Interviewer: The target is a plasmid stabilization protein from Hyphomicrobiales: MSKVRFLAFARTNLVDILGHVTEISGSLTTAQGFVARLRRQCHRLARLPGRLGRSRPELQSDLRSFPCESYVIFFRYEAGTVEIVAMLHASRDPGPHLTDHPSSE

The starting nanobody, numbered sequentially along its chain, is: QVQLQESGGGLVQAGGSLRLSCAASGYTFTPELMGWYRQAPGKEREFVAAITSRGSTWYADSVKGRFTISRDNAKNTVYLQMNSLKPEDTAVYYCAALYWEGDILELYWGQGTQVTVSS

In silico complex, binder last:
Amino acid sequence: MSKVRFLAFARTNLVDILGHVTEISGSLTTAQGFVARLRRQCHRLARLPGRLGRSRPELQSDLRSFPCESYVIFFRYEAGTVEIVAMLHASRDPGPHLTDHPSSE
Amino acid sequence: QVQLQESGGGLVQAGGSLRLSCAASGYTFTPELMGWYRQAPGKEREFVAAITSRGSTWYADSVKGRFTISRDNAKNTVYLQMNSLKPEDTAVYYCAALYWEGDILELYWGQGTQVTVSS
């Protein structure tokens, strides 16, 4: 069974998303539900057969992307693990955040 | 166990100020986010303000310009400076802290502190 691991940048992204959705909706419950849906999609990437999403080698070696809600999940398959590298709003340019950069840790 | 202890609540006249504090203990990691929520009688708990360990802040529209959130990461303590208080701000104010526990982002709540704003 493949495990899911959230890297440091992805963890920061989730906290920021929770804060942003809480502010917009005025509801912590709504924001928690939204973040839970993003996390469930990450677990599906590890659970479902095959290699999901689009290959994104122009950003990082072995990086893939998968859209979820208004966000894009950036991840890679490692032996026995799915590493979640980032979760960025679909309107953002991923280049500054993901091109072989320490902040993607 | 994570424990959150609020202080600084009380009775204040409209237009006055209060400063709430909340200290998080019982956990070795700095909370990812700390914040304040409030619940008036007969209403749902609503967001007031939050601040991340990196200093990013969010405020409900109803408190922008009047309330300021800050934190001291060394003490795992969050503060809410409440100025220009209105009767509508009357509520129980709850501290919240957010931690990663494994791959789950868990939210912990304090017991609440009463803020009453008289006209």
């Amino acid at each position: 069974m493949s495990k899911v691991r959230f890297l440091a940048f992805a963890r920061t992204n989730l906290v920021d998303i929770l804060g942003h959705v809480t502010e917009i909706s005025g509801s912590l419950t709504t924001a928690q539900g939204f973040v839970a849906r993003l996390r469930r999609q990450c677990h599906r990437l590890a659970r479902l057969p095959g290699r999901l999403g689009r290959s994104r080698p122009e950003l990082q070696s072995d990086l893939r992307s998968f859209p979820c809600e208004s966000y894009v999940i950036f991840f890679r398959y490692e032996a026995g693990t799915v590493e979640i590298v980032a979760m960025l709003h679909a309107s953002r340019d991923p280049g500054p955040h993901l091109t072989d950069h320490p902040s993607s840790e | 166990q994570v424990q959150l202890q609020e202080s600084g609540g009380g009775l204040v006249q409209a237009g006055g100020s209060l400063r709430l504090s909340c200290a998080a203990s019982g956990y070795t990691f700095t909370p990812e986010l700390m914040g304040w929520y409030r619940q008036a009688p007969g209403k749902e708990r609503e967001f007031v303000a939050a601040i991340t360990s990196r200093g990013s802040t969010w405020y409900a529209d109803s408190v922008k310009g009047r309330f300021t959130i800050s934190r001291d990461n060394a003490k795992n303590t969050v503060y809410l400076q409440m100025n220009s208080l209105k009767p509508e701000d009357t509520a129980v104010y709850y501290c919240a802290a957010l931690y990663w526990e494994g791959d789950i982002l868990e939210l912990y709540w304090g017991q609440g502190t009463q803020v009453t704003v008289s006209s």

Designer: All structures and binding effects here are computed predictions, not measurements.

Interviewer: Does R54G+D103E, in the binder's CDR2 and CDR3 loops, disrupt association with the target?

Designer: Yes, predicted association is weaker. Neither this mutant nor the start can be placed reliably on the target, so contacts offer no explanation. The start remains the working design.

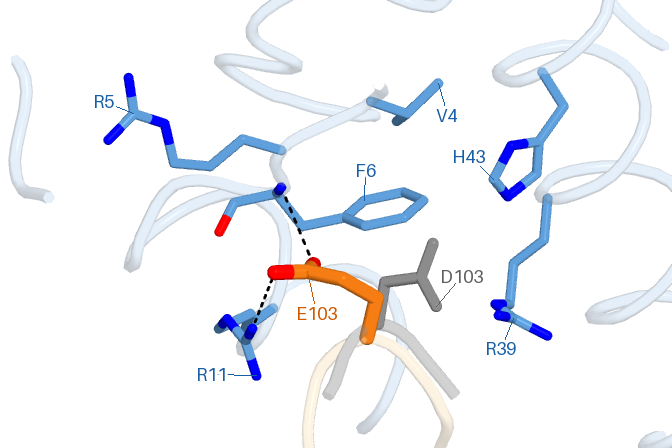
The binder's D103E near target F6, R11 and R39, with the old side chain gray, the new one orange and target residues blue. The close-ups each come from a single predicted structure, whose polar contacts are dashed; the text counts only contacts that most of the models share.

Interviewer: Is W58S+L107F worth pursuing for binding?

Designer: No, it is predicted to bind worse. CDR2 loses an aromatic side chain while CDR3 gains one, but the binding geometry stays uncertain and their effects can't be separated.

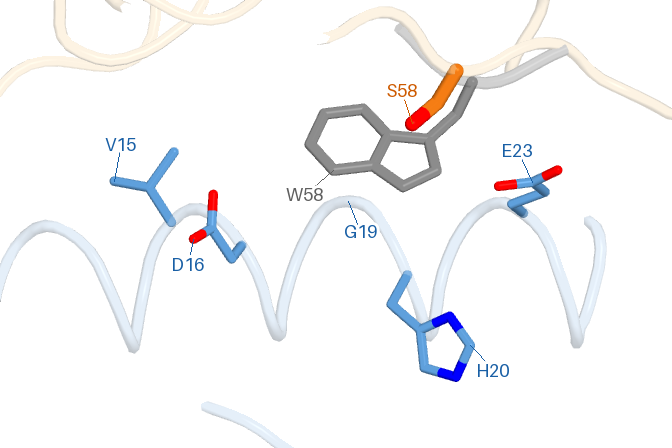
The binder's W58S near target D16, G19, H20 and E23.

Interviewer: Relative to the working design, is W100L a tighter or a looser binder?

Designer: Looser, by prediction. Leucine keeps this CDR3 position hydrophobic but gives up the broad ring. Without a dependable model of either complex, I can't tie that to a contact.

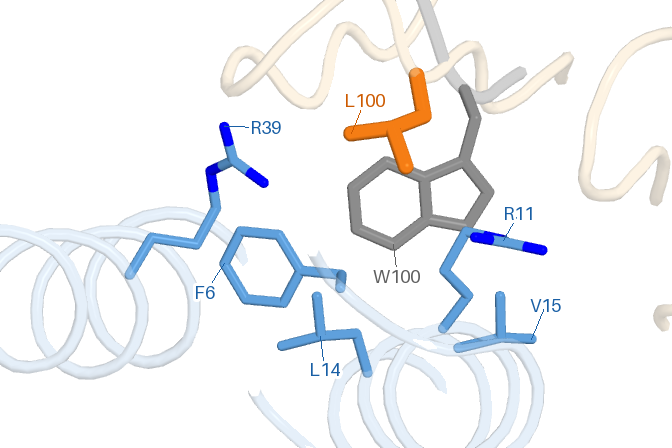
The binder's W100L near target R11, L14 and V15.

Interviewer: S56R: good idea or bad idea for binding?

Designer: Good idea, predicted affinity rises sharply. The binder now has a well-defined placement, with its CDR2 R56 lying against target D16 in a salt bridge. Pairing those opposite charges plausibly anchors the loop in a way that short, neutral serine cannot. This mutant becomes the working design.

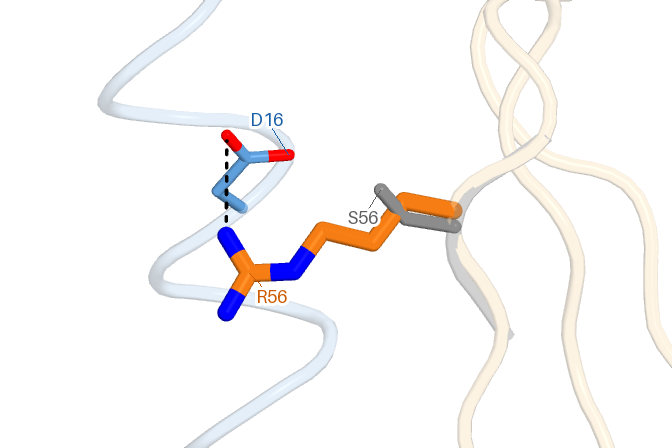
The binder's S56R beside target D16.

Interviewer: Is R56E+Y59L going to bind worse?

Designer: Yes, it is expected to. The salt bridge gives way to two nearby negative charges, binder E56 and target D16. Binder L59 keeps the backbone hydrogen bond that tyrosine makes to target E23. Elsewhere, binder K64 gains a salt bridge to that glutamate and binder F47 leaves target G26. Repulsion is the likeliest cause, though the pair doesn't isolate it. R56 stays.

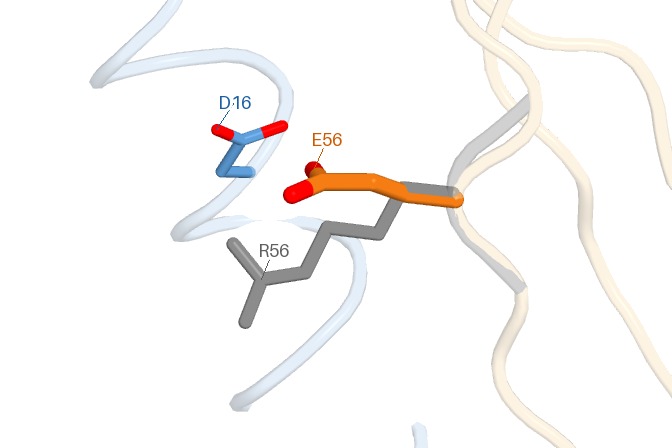
The binder's R56E beside target D16.

Interviewer: Does R54T+W58N hurt binding?

Designer: Yes, predicted binding suffers badly. In the working design's CDR2, R54 touches target T12, while W58 spreads across D16, G19, H20 and E23 on a target helix. The mutant has no clear placement. Glycine leaves room on a helix for a broad ring, and asparagine probably can't fill it, though R54T may also contribute.

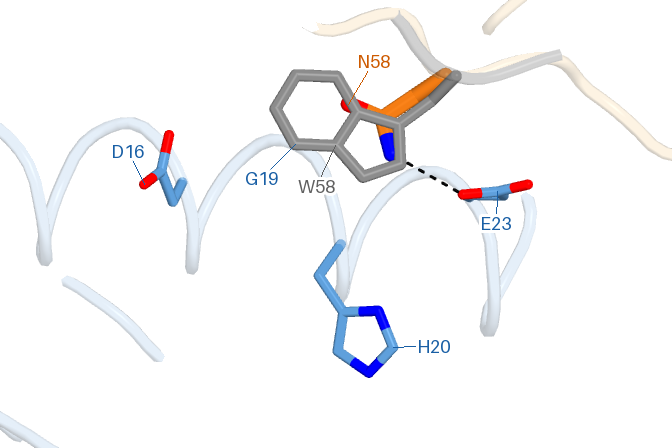
The binder's W58N near target D16, G19, H20 and E23.

Interviewer: Does W100R disrupt association?

Designer: Yes, severely, according to the prediction. Binder W100 rests against target R11 and L14, and with arginine no reliable complex emerges. A positive charge seems poorly suited to a spot between another arginine and a hydrophobic leucine.

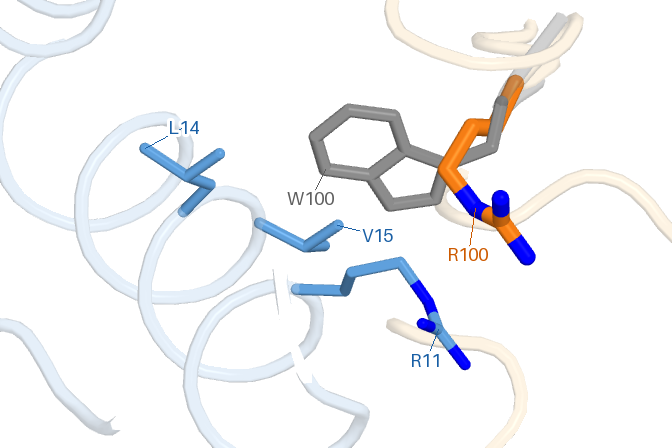
The binder's W100R near target R11, L14 and V15.

Interviewer: Is R54L worth pursuing?

Designer: No, its modelled binding is worse. Binder R54 sits against target T12, whereas leucine only grazes it. The shorter, nonpolar side chain may lack the reach or polarity for this part of the helix.

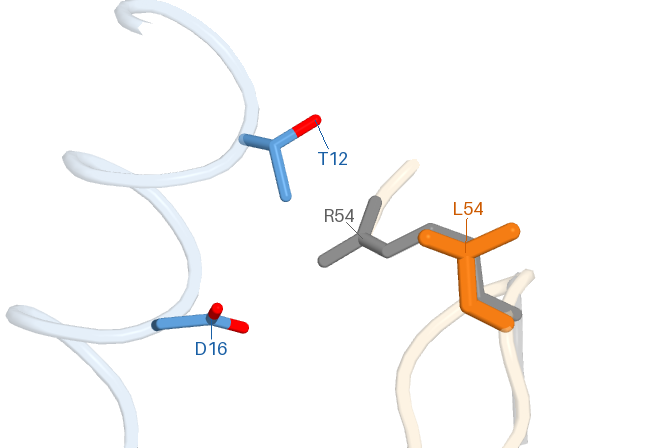
The binder's R54L near target T12 and D16.

Interviewer: Is E32R+L107I tighter or looser than the working design?

Designer: Much looser, as computed. In CDR1, R32 keeps glutamate's contact with target V15 and adds a hydrogen bond to target T12. In CDR3, I107 keeps leucine's contact with target L28 and also reaches target Q32. Binder K64 and W100 gain contacts too. But binder R54, R56 and D103 lose their packing against target T12, D16 and F6, respectively, so the gains may come at the cost of the overall fit.

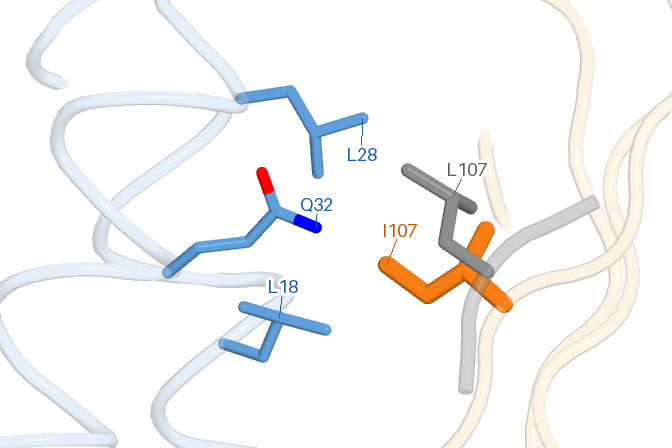
The binder's L107I near target L18, L28 and Q32.

Interviewer: Y59P+L107H: good idea or bad?

Designer: Bad idea; predicted binding drops steeply. The working design has Y59's backbone hydrogen-bonded to target E23 and L107 against target L28, while the mutant's position is unresolved. Proline lacks a backbone NH and restricts the chain, so it may distort CDR2. Histidine may also suit the target's leucine less well.

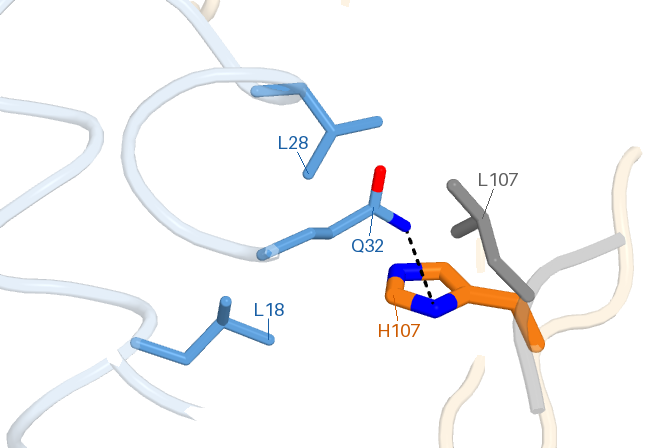
The binder's L107H near target L18, L28 and Q32.

Interviewer: Will Y59H+D103G bind worse?

Designer: Yes, that is the prediction. Binder H59 only brushes target E23, without the earlier hydrogen bond. Binder G103 keeps a backbone hydrogen bond to target R39, but loses aspartate's salt bridge to it and the packing against target F6. Binder W100 picks up that phenylalanine, while binder G102 loses its hydrogen bond to target R11. The missing charge pair could account for part of the decline.

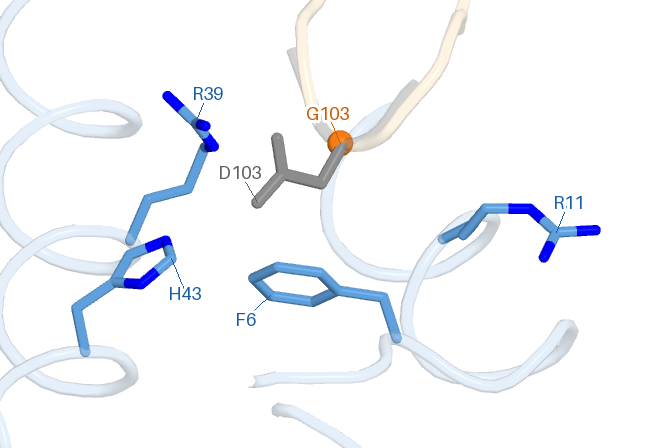
The binder's D103G near target F6, R11 and R39.

Interviewer: Does W58R+W100F hurt binding?

Designer: Yes, the computed loss is large. The binder's tryptophans cover separate target patches, one around G19 and the other at R11 and L14, and without them it can't be positioned with confidence. Since both change together, this doesn't show whether F100 alone is tolerated.

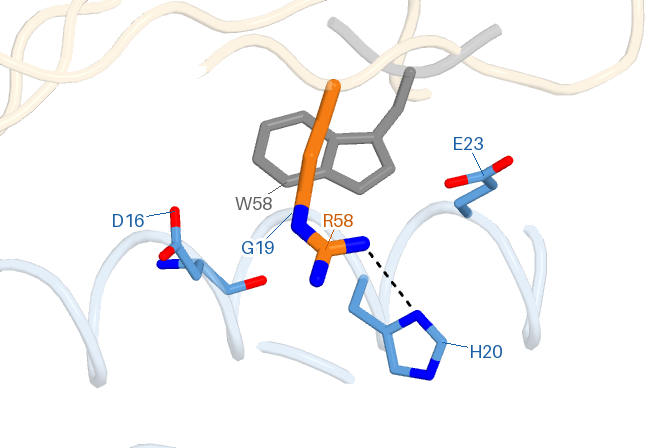
The binder's W58R near target D16, G19, H20 and E23.

Interviewer: Does L33F+R56Y disrupt association?

Designer: Yes, association is predicted to be far weaker. Beforehand, L33 in CDR1 touches target V15 and binder R56 pairs with target D16; afterward, the arrangement is uncertain. Tyrosine can't supply the positive charge, and phenylalanine may crowd the helix. Either could matter.

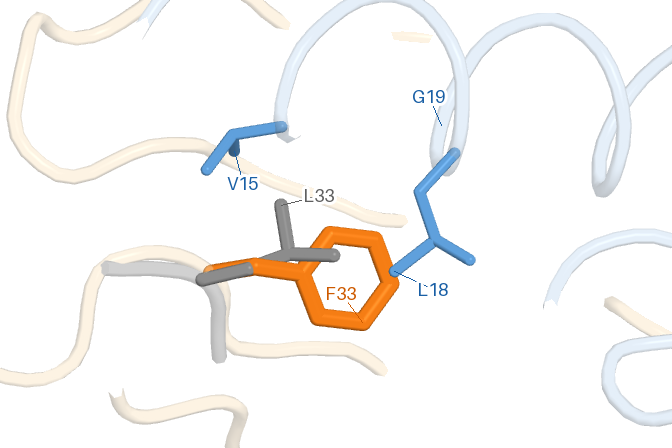
The binder's L33F near target V15, L18 and G19.

Interviewer: Is W100E worth pursuing?

Designer: No, it is expected to bind far worse. The ring against target R11 and L14 is gone, and no convincing complex remains. Glutamate might seem a natural partner for that arginine, but both charges fare badly here, suggesting that the position depends more on broad packing.

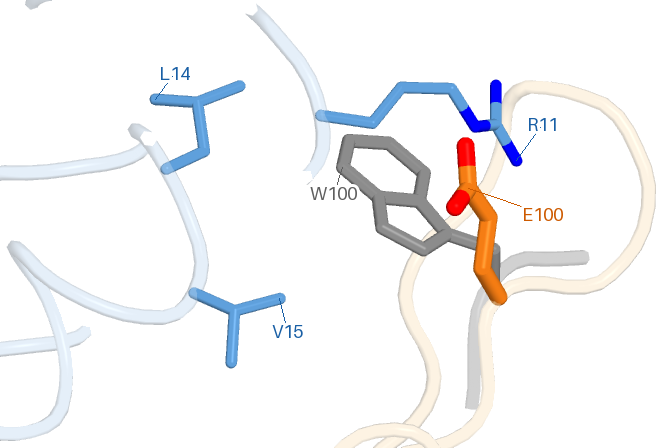
The binder's W100E laid onto the working design's pose, near target R11, L14 and V15.

Interviewer: Does E32I make a tighter or a looser binder?

Designer: A much looser one, in the prediction. Isoleucine touches target V15 just as glutamate does, but binder R54 loses target T12 and binder Y59 loses its hydrogen bond to target E23. Those shifts don't fully explain so large a drop.

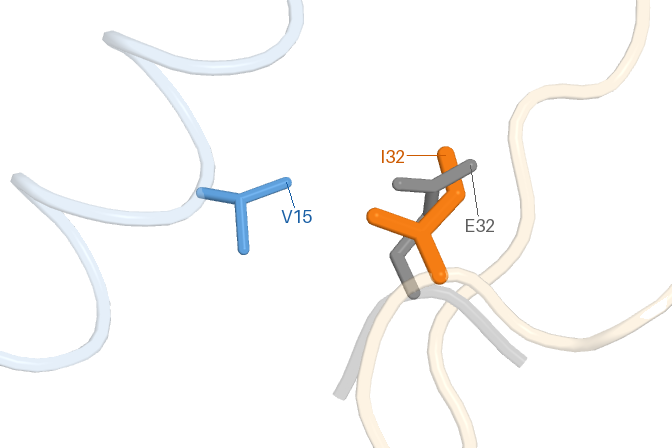
The binder's E32I beside target V15.

Interviewer: I104Y: good idea or bad?

Designer: Neither, really. Predicted binding holds about steady. In CDR3, isoleucine only skims target R39 and tyrosine lies more fully against it, while framework F47 loses target G26. The effects may offset each other. The working design still carries only S56R.

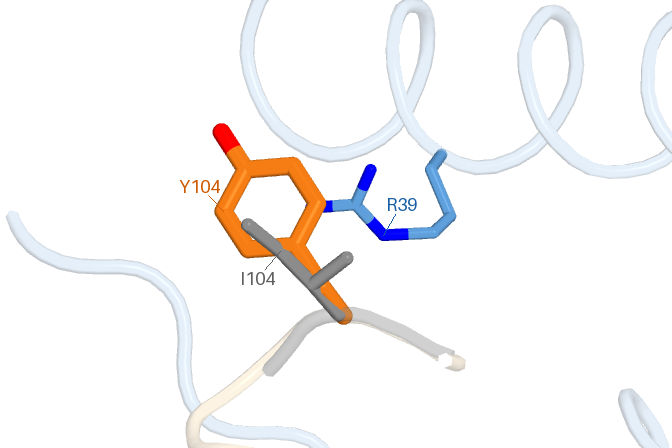
The binder's I104Y beside target R39.

Interviewer: Is L98V+W100Y going to bind worse?

Designer: No, it is predicted to bind far better. In CDR3, V98 retains leucine's contact with target L18. Where tryptophan meets target R11 and L14, Y100 meets R11 and V15 and hydrogen-bonds to that arginine's backbone. Binder L33 now reaches target L18, binder L105 reaches target L14, and binder F47 forms a backbone-to-backbone hydrogen bond with target G26, although binder Y59 loses its bond to target E23.

The smaller side chains may let the surfaces settle together while keeping an aromatic ring in place. The credit belongs to the pair, and both join the working design.

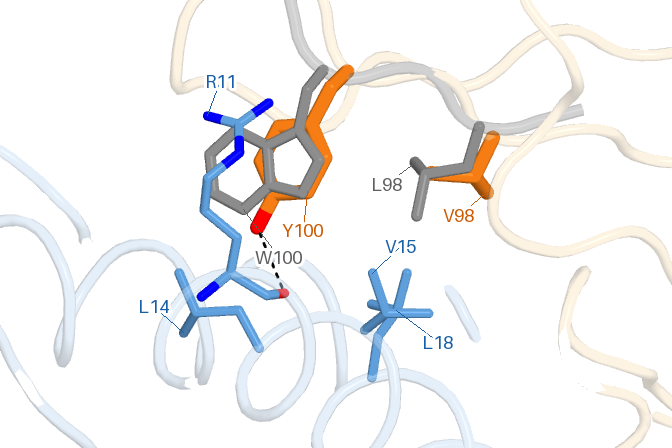
The binder's L98V+W100Y near target R11, L14, V15 and L18.

Interviewer: Does R54Y+L107N hurt binding?

Designer: No, it is predicted to help. In the current working design, R54 touches target T12 and forms a salt bridge with target D16. Tyrosine lies against both and hydrogen-bonds to the aspartate. Binder N107 stays against target L28 and replaces leucine's packing on target Q32 with a hydrogen bond.

Binder V98 also reaches target L28, and binder L105 gains a backbone hydrogen bond to target Q32, while binder D103 loses its own to target R39. Side chains that both pack and hydrogen-bond seem to suit these partly polar patches, though neither is tested alone. Both are kept.

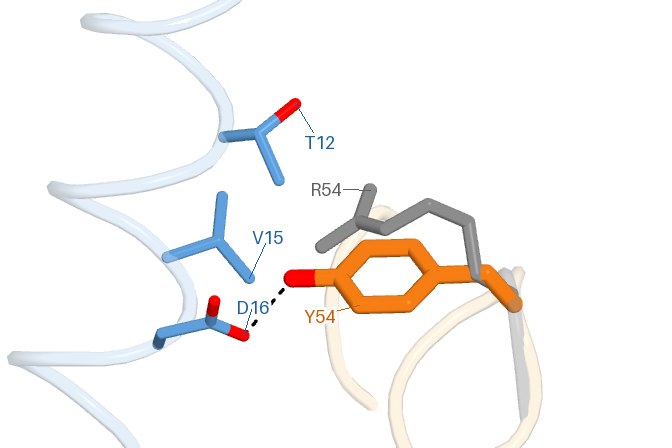
The binder's R54Y near target T12, V15 and D16.

Interviewer: Which design ranks highest overall?

Designer: R54Y+S56R+L98V+W100Y+L107N, which has a confidently modelled interface and is predicted to bind far better than the start. Its sequence is: QVQLQESGGGLVQAGGSLRLSCAASGYTFTPELMGWYRQAPGKEREFVAAITSYGRTWYADSVKGRFTISRDNAKNTVYLQMNSLKPEDTAVYYCAAVYYEGDILENYWGQGTQVTVSS

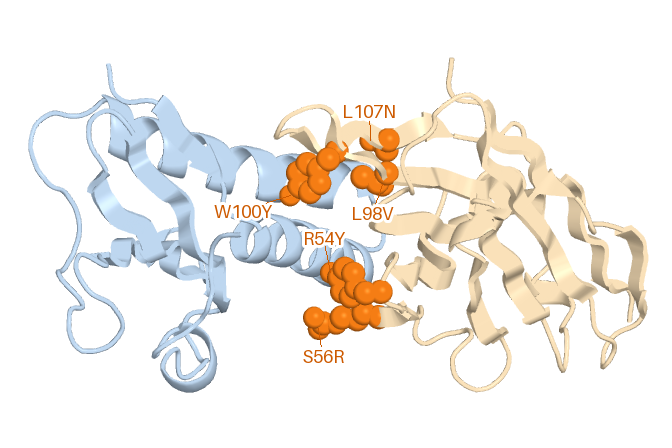
The whole final complex, with the target pale blue, the binder pale orange and side chains that differ from the start as orange spheres.

Interviewer: What does this target want from a binder?

Designer: The predictions favor aromatic packing along the target helix from R11 to E23, supported by well-placed polar partners. The clearest single preference is arginine at binder position 56, opposite target D16. Around it, the favored binder has W58 over target G19, and Y54 and Y100 combining ring contacts with hydrogen bonds to target D16 and R11, respectively.

Modest hydrophobic side chains, binder L33, V98 and L105, cover target L14, V15 and L18, while binder N107 offers target Q32 a polar partner. Binder D103 supplies a negative charge, paired in the final model with target R11. Framework aromatics Y37, F47 and W109 cover the target around T22 and L28, though no substitution tests them.

The predictions argue against an acid at binder position 56, a charge or leucine at 100, leucine at 54 and isoleucine at 32. Replacing the binder's W58, Y59 or D103 also looks unfavorable, but that evidence comes only from paired substitutions. An added contact appears useful only when the rest of the interface still fits.